The target is a type II toxin-antitoxin system death-on-curing family toxin from Marinihelvus fidelis.

Target sequence: MRNRAVFYWLDKPEILAQQRLLIDIYGGAHGVLNEGALDSTLARPVNLNAYEGVDDPCRLAACYGYGFAKNHCFVDGNKRVALVTMDVFLGLHDLDLCASEPEAVAIILALCTDDLNEDELARWLRLNTRPLD

Starting antibody Fv, with heavy (H:) and light (L:) chains each numbered sequentially: VH: QVQLVQSGAEVKKPGSSVKVSCKASGYTFTSYKMNWVRQAPGQGLEWMGWIRPKYGLTYYNPKFKGRVTITADKSTSTAYMELSSLRSEDTAVYYCARLSITRDKNYWGQGTTVTVSS VL: DIVMTQSPDSLAVSLGERATINCRSSQSLLTISGIDFLEWYQQKPGQPPKLLIYKASTRASGVPDRFSGSGSGTDFTLTISSLQAEDVAVYYCFHQNNIPATFGGGTKVEIK

Structure prediction before any mutation:
Amino acid sequence: MRNRAVFYWLDKPEILAQQRLLIDIYGGAHGVLNEGALDSTLARPVNLNAYEGVDDPCRLAACYGYGFAKNHCFVDGNKRVALVTMDVFLGLHDLDLCASEPEAVAIILALCTDDLNEDELARWLRLNTRPLD
Amino acid sequence: QVQLVQSGAEVKKPGSSVKVSCKASGYTFTSYKMNWVRQAPGQGLEWMGWIRPKYGLTYYNPKFKGRVTITADKSTSTAYMELSSLRSEDTAVYYCARLSITRDKNYWGQGTTVTVSS
Amino acid sequence: DIVMTQSPDSLAVSLGERATINCRSSQSLLTISGIDFLEWYQQKPGQPPKLLIYKASTRASGVPDRFSGSGSGTDFTLTISSLQAEDVAVYYCFHQNNIPATFGGGTKVEIK
Repeated sequence: MRNRAVFYWLDKPEILAQQRLLIDIYGGAHGVLNEGALDSTLARPVNLNAYEGVDDPCRLAACYGYGFAKNHCFVDGNKRVALVTMDVFLGLHDLDLCASEPEAVAIILALCTDDLNEDELARWLRLNTRPLD
Repeated sequence: QVQLVQSGAEVKKPGSSVKVSCKASGYTFTSYKMNWVRQAPGQGLEWMGWIRPKYGLTYYNPKFKGRVTITADKSTSTAYMELSSLRSEDTAVYYCARLSITRDKNYWGQGTTVTVSS
Repeated sequence: DIVMTQSPDSLAVSLGERATINCRSSQSLLTISGIDFLEWYQQKPGQPPKLLIYKASTRASGVPDRFSGSGSGTDFTLTISSLQAEDVAVYYCFHQNNIPATFGGGTKVEIK
């Protein structure tokens, strides 16, 4: 009846692979610091969609980004995982995050210092994404 | 129109290397992964790896044990796959492909035949 | 690694008859969204693969109604309800749910 957008939800093996690659490139320690935090971070965007009816890919990407930036899932690389995860999620759904890398890094840092909240992150994503195709 | 155009056929000797190019057009090159897939004569399809050009991130099928290097040149919208220490079993058609998970927007290059013979 | 096992390896079917191809994955492809991200490709000689089915059961644009995908979890089926001459090809199942992405071994479909 209703045409609901179908989302590809990022799973643990994909995120672990991302963290491993980012650590190999930029340095730091591999590994999960808090498995429960990782599980809850991956579940929350799914729950927003399923139970709160959130269909905005930018809001869902912000949910991933907030969680990875703030929940200390990994020993190292949490900020980079947050940025790359938002970009990957948006790209899977035909959206291009077109902000400069320095601006995107600054936004993640503002999130980590509580100068930006999750809803403001979503708004920034909407202003800095464009449709592909 | 999305288009992936690959370099021409190659004949190589064992122990050498080959580098296949894949020029993309009709879409924002940096926004999508580029996959490499090969197919030996009379055999099935085998995924080799991908690159995300925006970040230069690469994943490789461990079957190739570090013999594969995938790169991208953002300024020319071109991806490359280099396979080193070639063996006769590396004789195959090599494809680049932009593959979607959630949609039917899949695009394949025309394939590049690499023949490894002494 | 998720191993994708197709059966049969080859299949001869009379024109207008049903062809059925099976694919089994060594791990479930059912995601927490309730969707199996499993694809079916058709490949004719000298051509790259062509997407037929994605998300296990959704036909790609321009694919005739005689092609249908079904199944969930670890067991999937591609059905050609009334085989046509142009359907002679090799068919592959494929996933990219984790690394490495893997194809099934292929099923060659021929006219009997």

All structures and effects described here come from computation, and none has been measured in an experiment.

## Design 1: H:S31N and H:I101E

H:Ser31 in CDR-H1 hydrogen-bonds to target Asp96 and rests against Leu132 (target residues carry no prefix). H:Ile101 in CDR-H3 packs against Tyr8 and Leu92. With both substitutions, the modelled interaction gets much weaker, and no reliable pose emerges. A carboxylate probably suits the hydrophobic Tyr8/Leu92 patch poorly, though either change could be responsible.

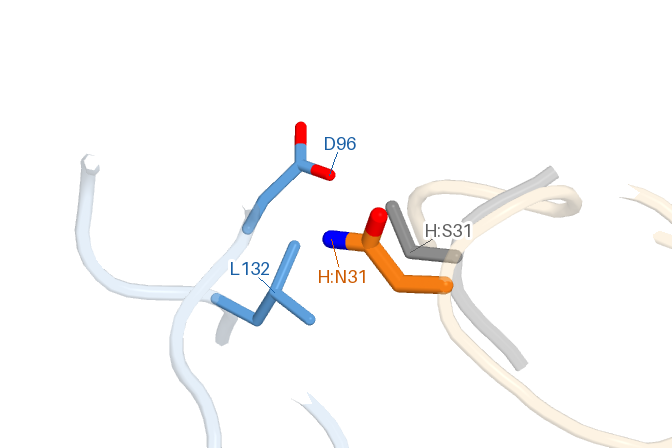
H:S31N overlaid on the earlier pose near Asp96 and Leu132, with the old side chain gray, the new one orange and target residues blue. Dashes in these pictures mark polar contacts in a single prediction; a bond that most other predictions lack is treated as absent in the text.

## Design 2: H:S31Y and H:Y55F

H:Ser31 again gives up its place by Asp96, while H:Tyr55 in CDR-H2 lies against Val84 and Asp87 and hydrogen-bonds to the latter. The modelled interaction is far weaker than at the start, with an uncertain pose. Phenylalanine lacks the hydroxyl for that bond, and tyrosine may crowd position 31.

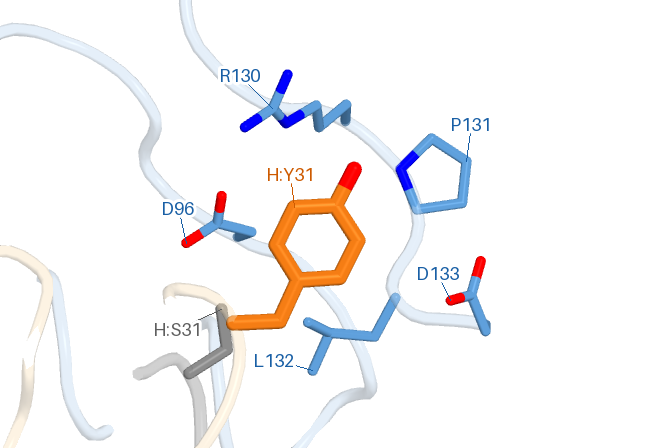
H:S31Y beside Asp96, Arg130 and Leu132.

## Design 3: H:Y55H and L:I35A

These replace H:Tyr55, next to Val84 and Asp87, and L:Ile35 in CDR-L1, which touches Val6. The modelled interaction weakens, and the binder cannot be placed confidently. Both new side chains are smaller, so lost packing is a plausible cause.

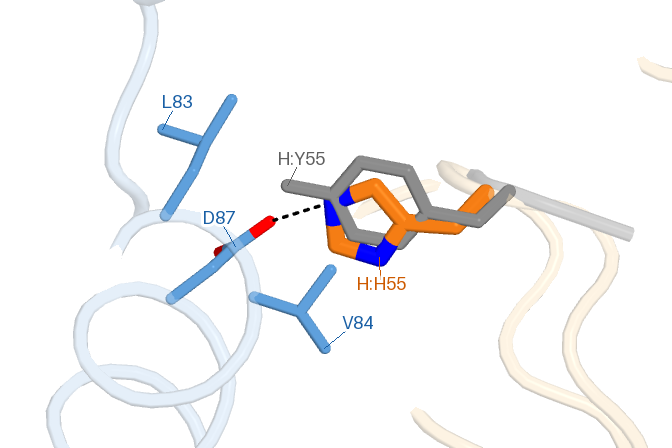
H:Y55H near Leu83, Val84 and Asp87.

## Design 4: L:N98V

L:Asn98 in CDR-L3 has no consistent contact with the target. Valine makes the modelled interaction stronger, and this design becomes the running best.

L:Val98 makes no consistent contact either. Elsewhere, H:Trp50 picks up Leu21, H:Leu57 picks up Ile25 and L:Ile32 reaches Asp11, while heavy-chain contacts with Val88, Ala17 and Tyr8 drop away. The benefit may be indirect, through the shape of the loop.

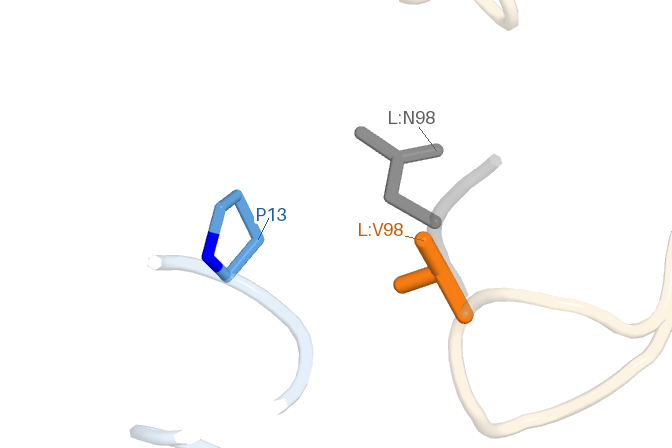
L:N98V near Pro13.

## Design 5: H:T102I

H:Thr102 in CDR-H3 sits against Tyr8. Compared with the running best, the modelled interaction gets much weaker, leaving no dependable pose. Isoleucine swaps a hydroxyl for extra hydrocarbon, which suggests that this site needs something small or polar.

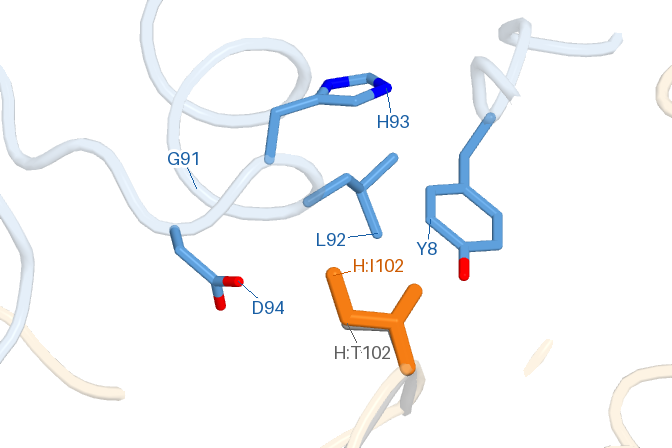
H:T102I overlaid on the earlier pose near Tyr8, Leu92 and His93.

## Design 6: H:Y55T

In the running best, H:Tyr55 packs against Leu83, Asp87 and Glu101. Threonine leaves the modelled interaction far weaker and the pose unresolved. It keeps a hydroxyl but lacks the ring and its reach. Together with the phenylalanine and histidine designs, this suggests that the whole tyrosine side chain matters.

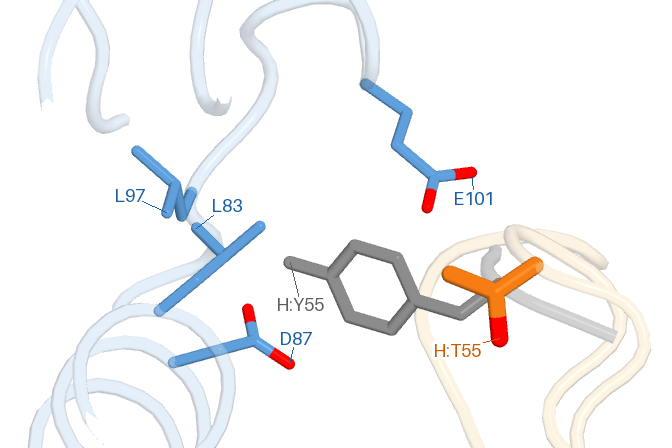
H:Y55T overlaid on the earlier pose near Leu83, Asp87 and Glu101.

## Design 7: H:S31H and L:N97Q

H:Ser31 hydrogen-bonds to Asp96, and L:Asn97 in CDR-L3 only grazes Glu14. The pair greatly weakens the modelled interaction, and no trustworthy pose results. Asparagine, tyrosine and histidine are all larger than serine, so position 31 may be short of room, but each comes with a second substitution.

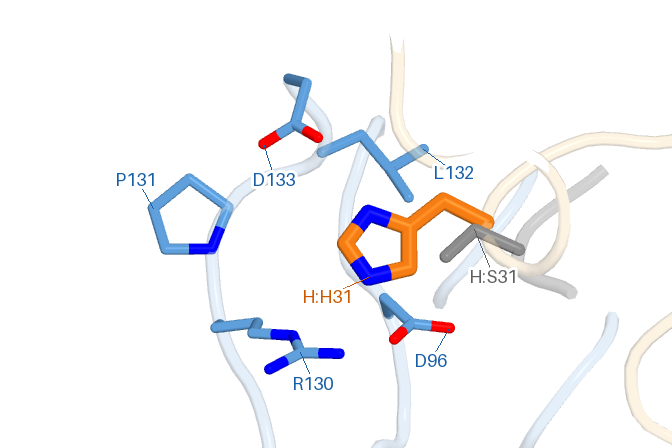
H:S31H beside Asp96, Arg130 and Leu132.

## Design 8: L:I32L and L:I99M

L:Ile32 in CDR-L1 touches Trp9 and Asp11, and its backbone hydrogen-bonds to Asp11. L:Ile99 in CDR-L3 touches Ala17. The modelled interaction gets stronger, and both substitutions enter the running best.

L:Leu32 retains only the packing against Asp11, and L:Met99 has no persistent partner. H:Tyr55 regains Val84 as H:Trp50 loses Leu21. These contacts do not explain the improvement.

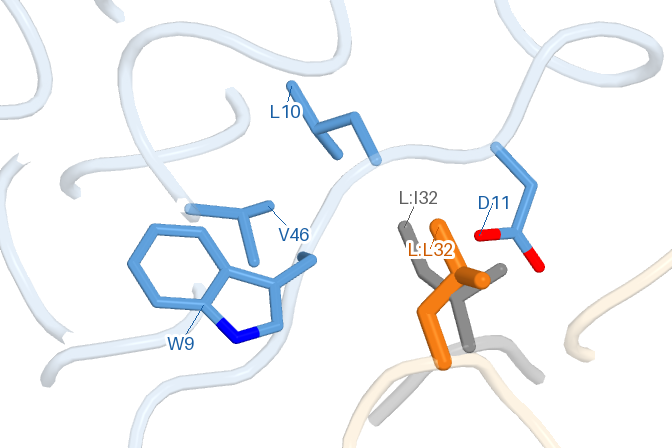
L:I32L near Trp9, Asp11 and Val46.

## Design 9: H:T58I and L:F37R

H:Thr58 in CDR-H2 brushes Leu21, and L:Phe37 in CDR-L1 packs against Tyr8. Here the modelled interaction becomes much weaker.

H:Ile58 skims Leu21 and Ile25, while L:Arg37 trades Tyr8 for a salt bridge with Glu14. The binder shifts. H:Arg52 gains a salt bridge with Asp87, but H:Lys54 stops packing there, and H:Tyr55 loses Val84 and its hydrogen bond to Asp87. The new charge pairs apparently cannot make up for the disturbed packing.

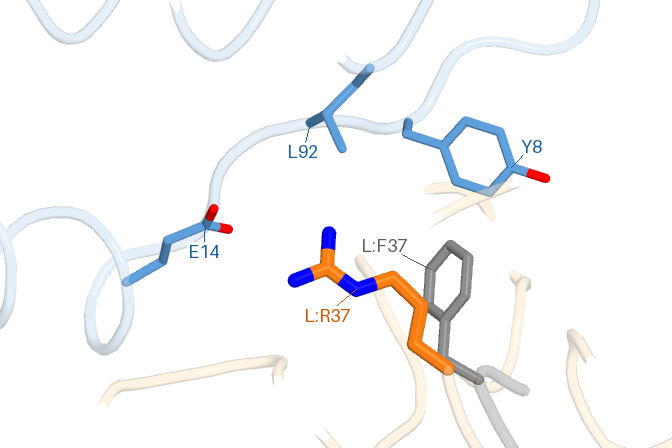
L:F37R near Tyr8, Glu14 and Leu92.

## Design 10: H:W50F and L:L32K

H:Trp50 in CDR-H2 makes marginal contact with Leu21, and L:Leu32 lies against Asp11. The modelled interaction is essentially unchanged, so the running best stands. H:Phe50 has no regular partner, and L:Lys32 packs against Asp11 without forming a salt bridge. Both positions seem tolerant, unless the effects cancel.

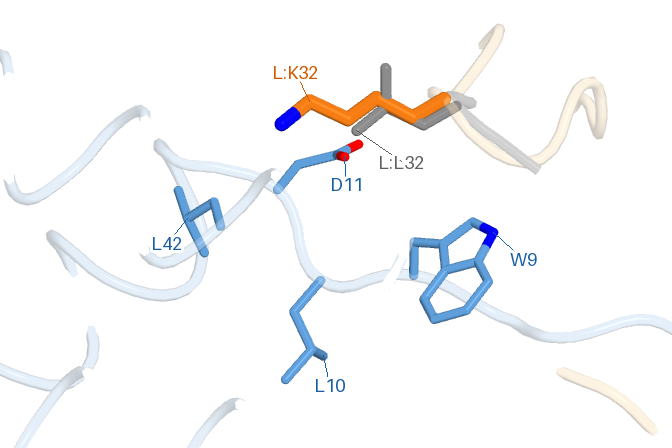
L:L32K near Trp9, Leu10 and Asp11.

## Design 11: H:Y32W

H:Tyr32 in CDR-H1 packs against Leu132 and hydrogen-bonds to the backbone of Asp133, at the end of the target chain. With tryptophan the modelled interaction strengthens, giving a new running best.

H:Trp32 loses the hydrogen bond but packs against both residues, and L:Asn97 gains a hydrogen bond to Glu14. Aromatic packing probably matters more here than the tyrosine hydroxyl.

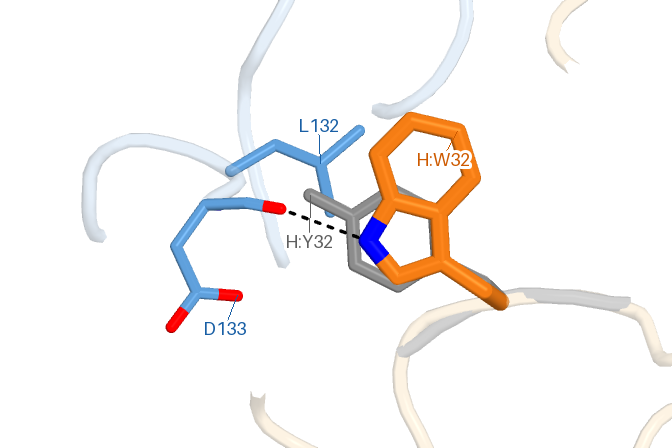
H:Y32W beside Leu132 and Asp133.

## Design 12: H:T102I and L:T58N

H:Thr102 now both touches Tyr8 and hydrogen-bonds to the Leu92 backbone. L:Thr58 in CDR-L2 has no stable target contact. A much weaker modelled interaction follows.

H:Ile102 packs against Tyr8 and His93 without the hydrogen bond, and L:Asn58 remains unengaged. Packing appears at Val88, Tyr8 and Val6, but the H:Lys54 salt bridge to Asp96 disappears, along with contacts at Leu83 and Asp11. Since H:T102I alone is similarly damaging, it is the likely cause.

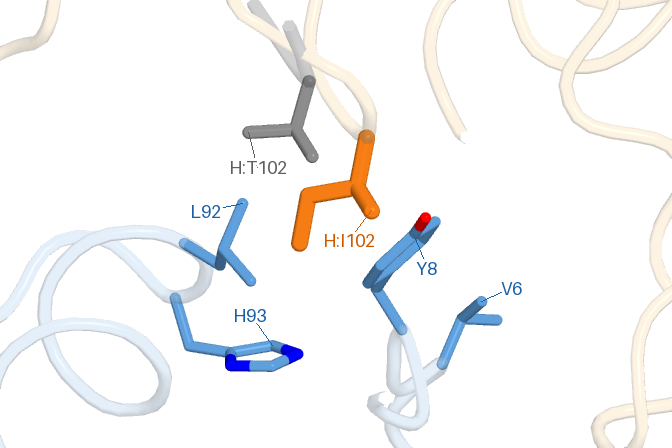
H:T102I near Tyr8, Leu92 and His93.

## Design 13: H:R52F and L:F37Y

H:Arg52 in CDR-H2 only just reaches Val88, and L:Phe37 rests on Tyr8. The modelled interaction gets stronger, and both changes are carried forward.

H:Phe52 lightly touches Asp87 and Val88, while L:Tyr37, unlike the earlier arginine, stays on Tyr8. H:Ile101 gains packing against Tyr8 and Leu92, and H:Thr102 against Leu92. H:Lys54 stops packing on Asp87, H:Leu57 leaves Ile25, and L:Lys55 loses a hydrogen bond to Tyr8. A closer CDR-H3 fit may explain the gain, which cannot be assigned to either substitution alone.

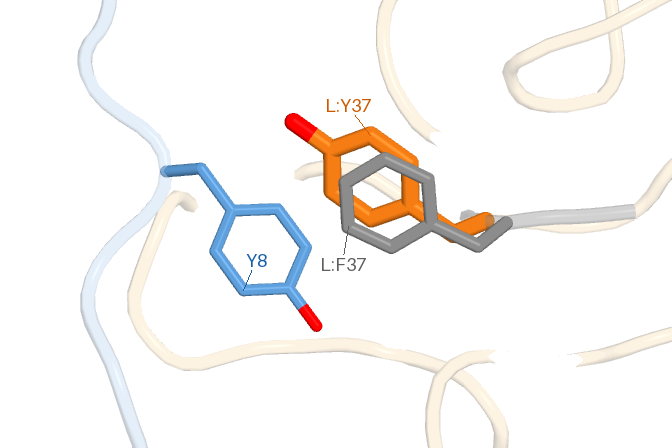
L:F37Y beside Tyr8.

## Design 14: H:T30V and L:T58N

Neither H:Thr30 in CDR-H1 nor L:Thr58 holds a lasting contact with the target. The modelled interaction stays about the same, and neither substitution is kept. The new residues are equally unengaged, which probably explains the tolerance.

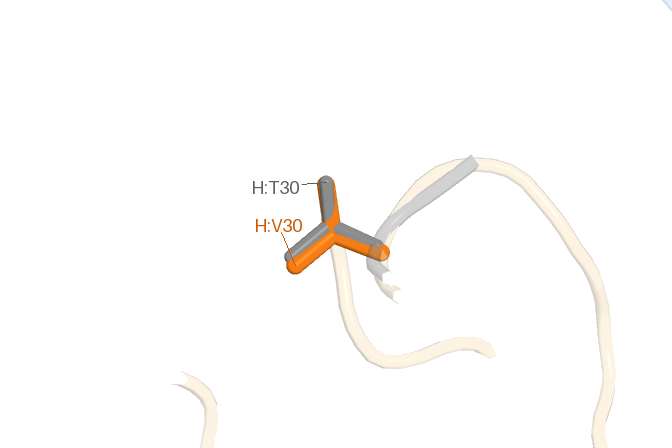
H:T30V, with no target residue close enough to be drawn.

## Design 15: H:W32F and L:P100Q

H:Trp32 packs against Leu132 and Asp133, whereas L:Pro100 in CDR-L3 has no consistent target partner. Together the substitutions yield a stronger modelled interaction, and this becomes the running best.

H:Phe32 keeps both contacts, and L:Gln100 adds none directly. Asp133 gains a salt bridge with H:Arg98 while losing its contacts with H:Tyr27 and H:Thr28. L:Asn97 now packs against Glu14, and L:Val98 against Tyr8. The smaller ring may let H:Arg98 approach, and removing proline may let CDR-L3 settle, but the two effects are not separated.

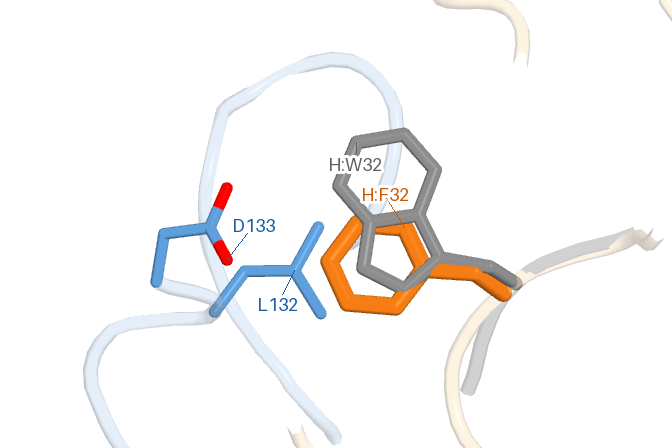
H:W32F beside Leu132 and Asp133.

## What the predictions favor

Design 15 is the best overall, with a confidently predicted interface and a modelled interaction much stronger than at the start. It carries H:Y32F, H:R52F, L:I32L, L:F37Y, L:N98V, L:I99M and L:P100Q.

Final sequence: VH: QVQLVQSGAEVKKPGSSVKVSCKASGYTFTSFKMNWVRQAPGQGLEWMGWIFPKYGLTYYNPKFKGRVTITADKSTSTAYMELSSLRSEDTAVYYCARLSITRDKNYWGQGTTVTVSS VL: DIVMTQSPDSLAVSLGERATINCRSSQSLLTLSGIDYLEWYQQKPGQPPKLLIYKASTRASGVPDRFSGSGSGTDFTLTISSLQAEDVAVYYCFHQNVMQATFGGGTKVEIK

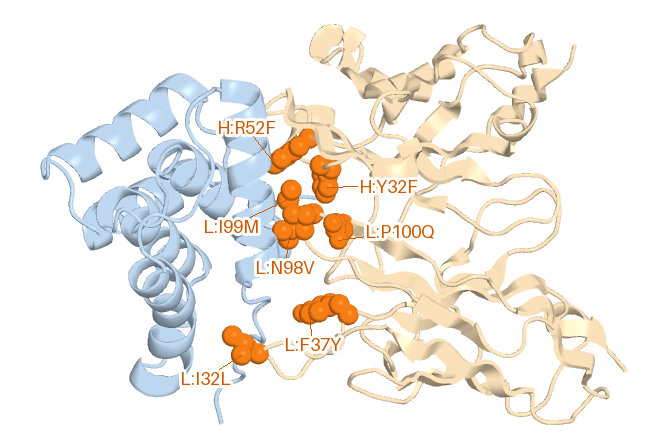
The final complex, with the target pale blue, the binder pale orange and side chains that differ from the start as orange spheres.

The predictions favor hydrophobic and aromatic side chains around Tyr8 and Leu92, supplied by H:Ile101, L:Tyr37 and L:Val98, with the small, polar H:Thr102 bonding to the Leu92 backbone. In the final model, L:Val98 also reaches Leu10, Glu14 and Val88, and L:Met99 lies along the helix from Glu14 to Leu21, although neither had steady contacts when introduced.

The target's acidic residues are met by basic and hydroxyl groups. H:Lys54 pairs with Asp87 and Asp96, H:Arg103 with Asp94 and H:Arg98 with Asp133, while H:Tyr55 hydrogen-bonds to Asp87 and H:Ser31 to Asp96. An aromatic ring at heavy position 32 covers Leu132 and needs no hydroxyl.

The clearest changes to avoid are isoleucine at heavy position 102 and shortening H:Tyr55. Less certainly, because they appear only in pairs, the predictions also disfavor other replacements of H:Tyr55, larger residues at heavy position 31, and charges at heavy 101 or light 37, which face Tyr8.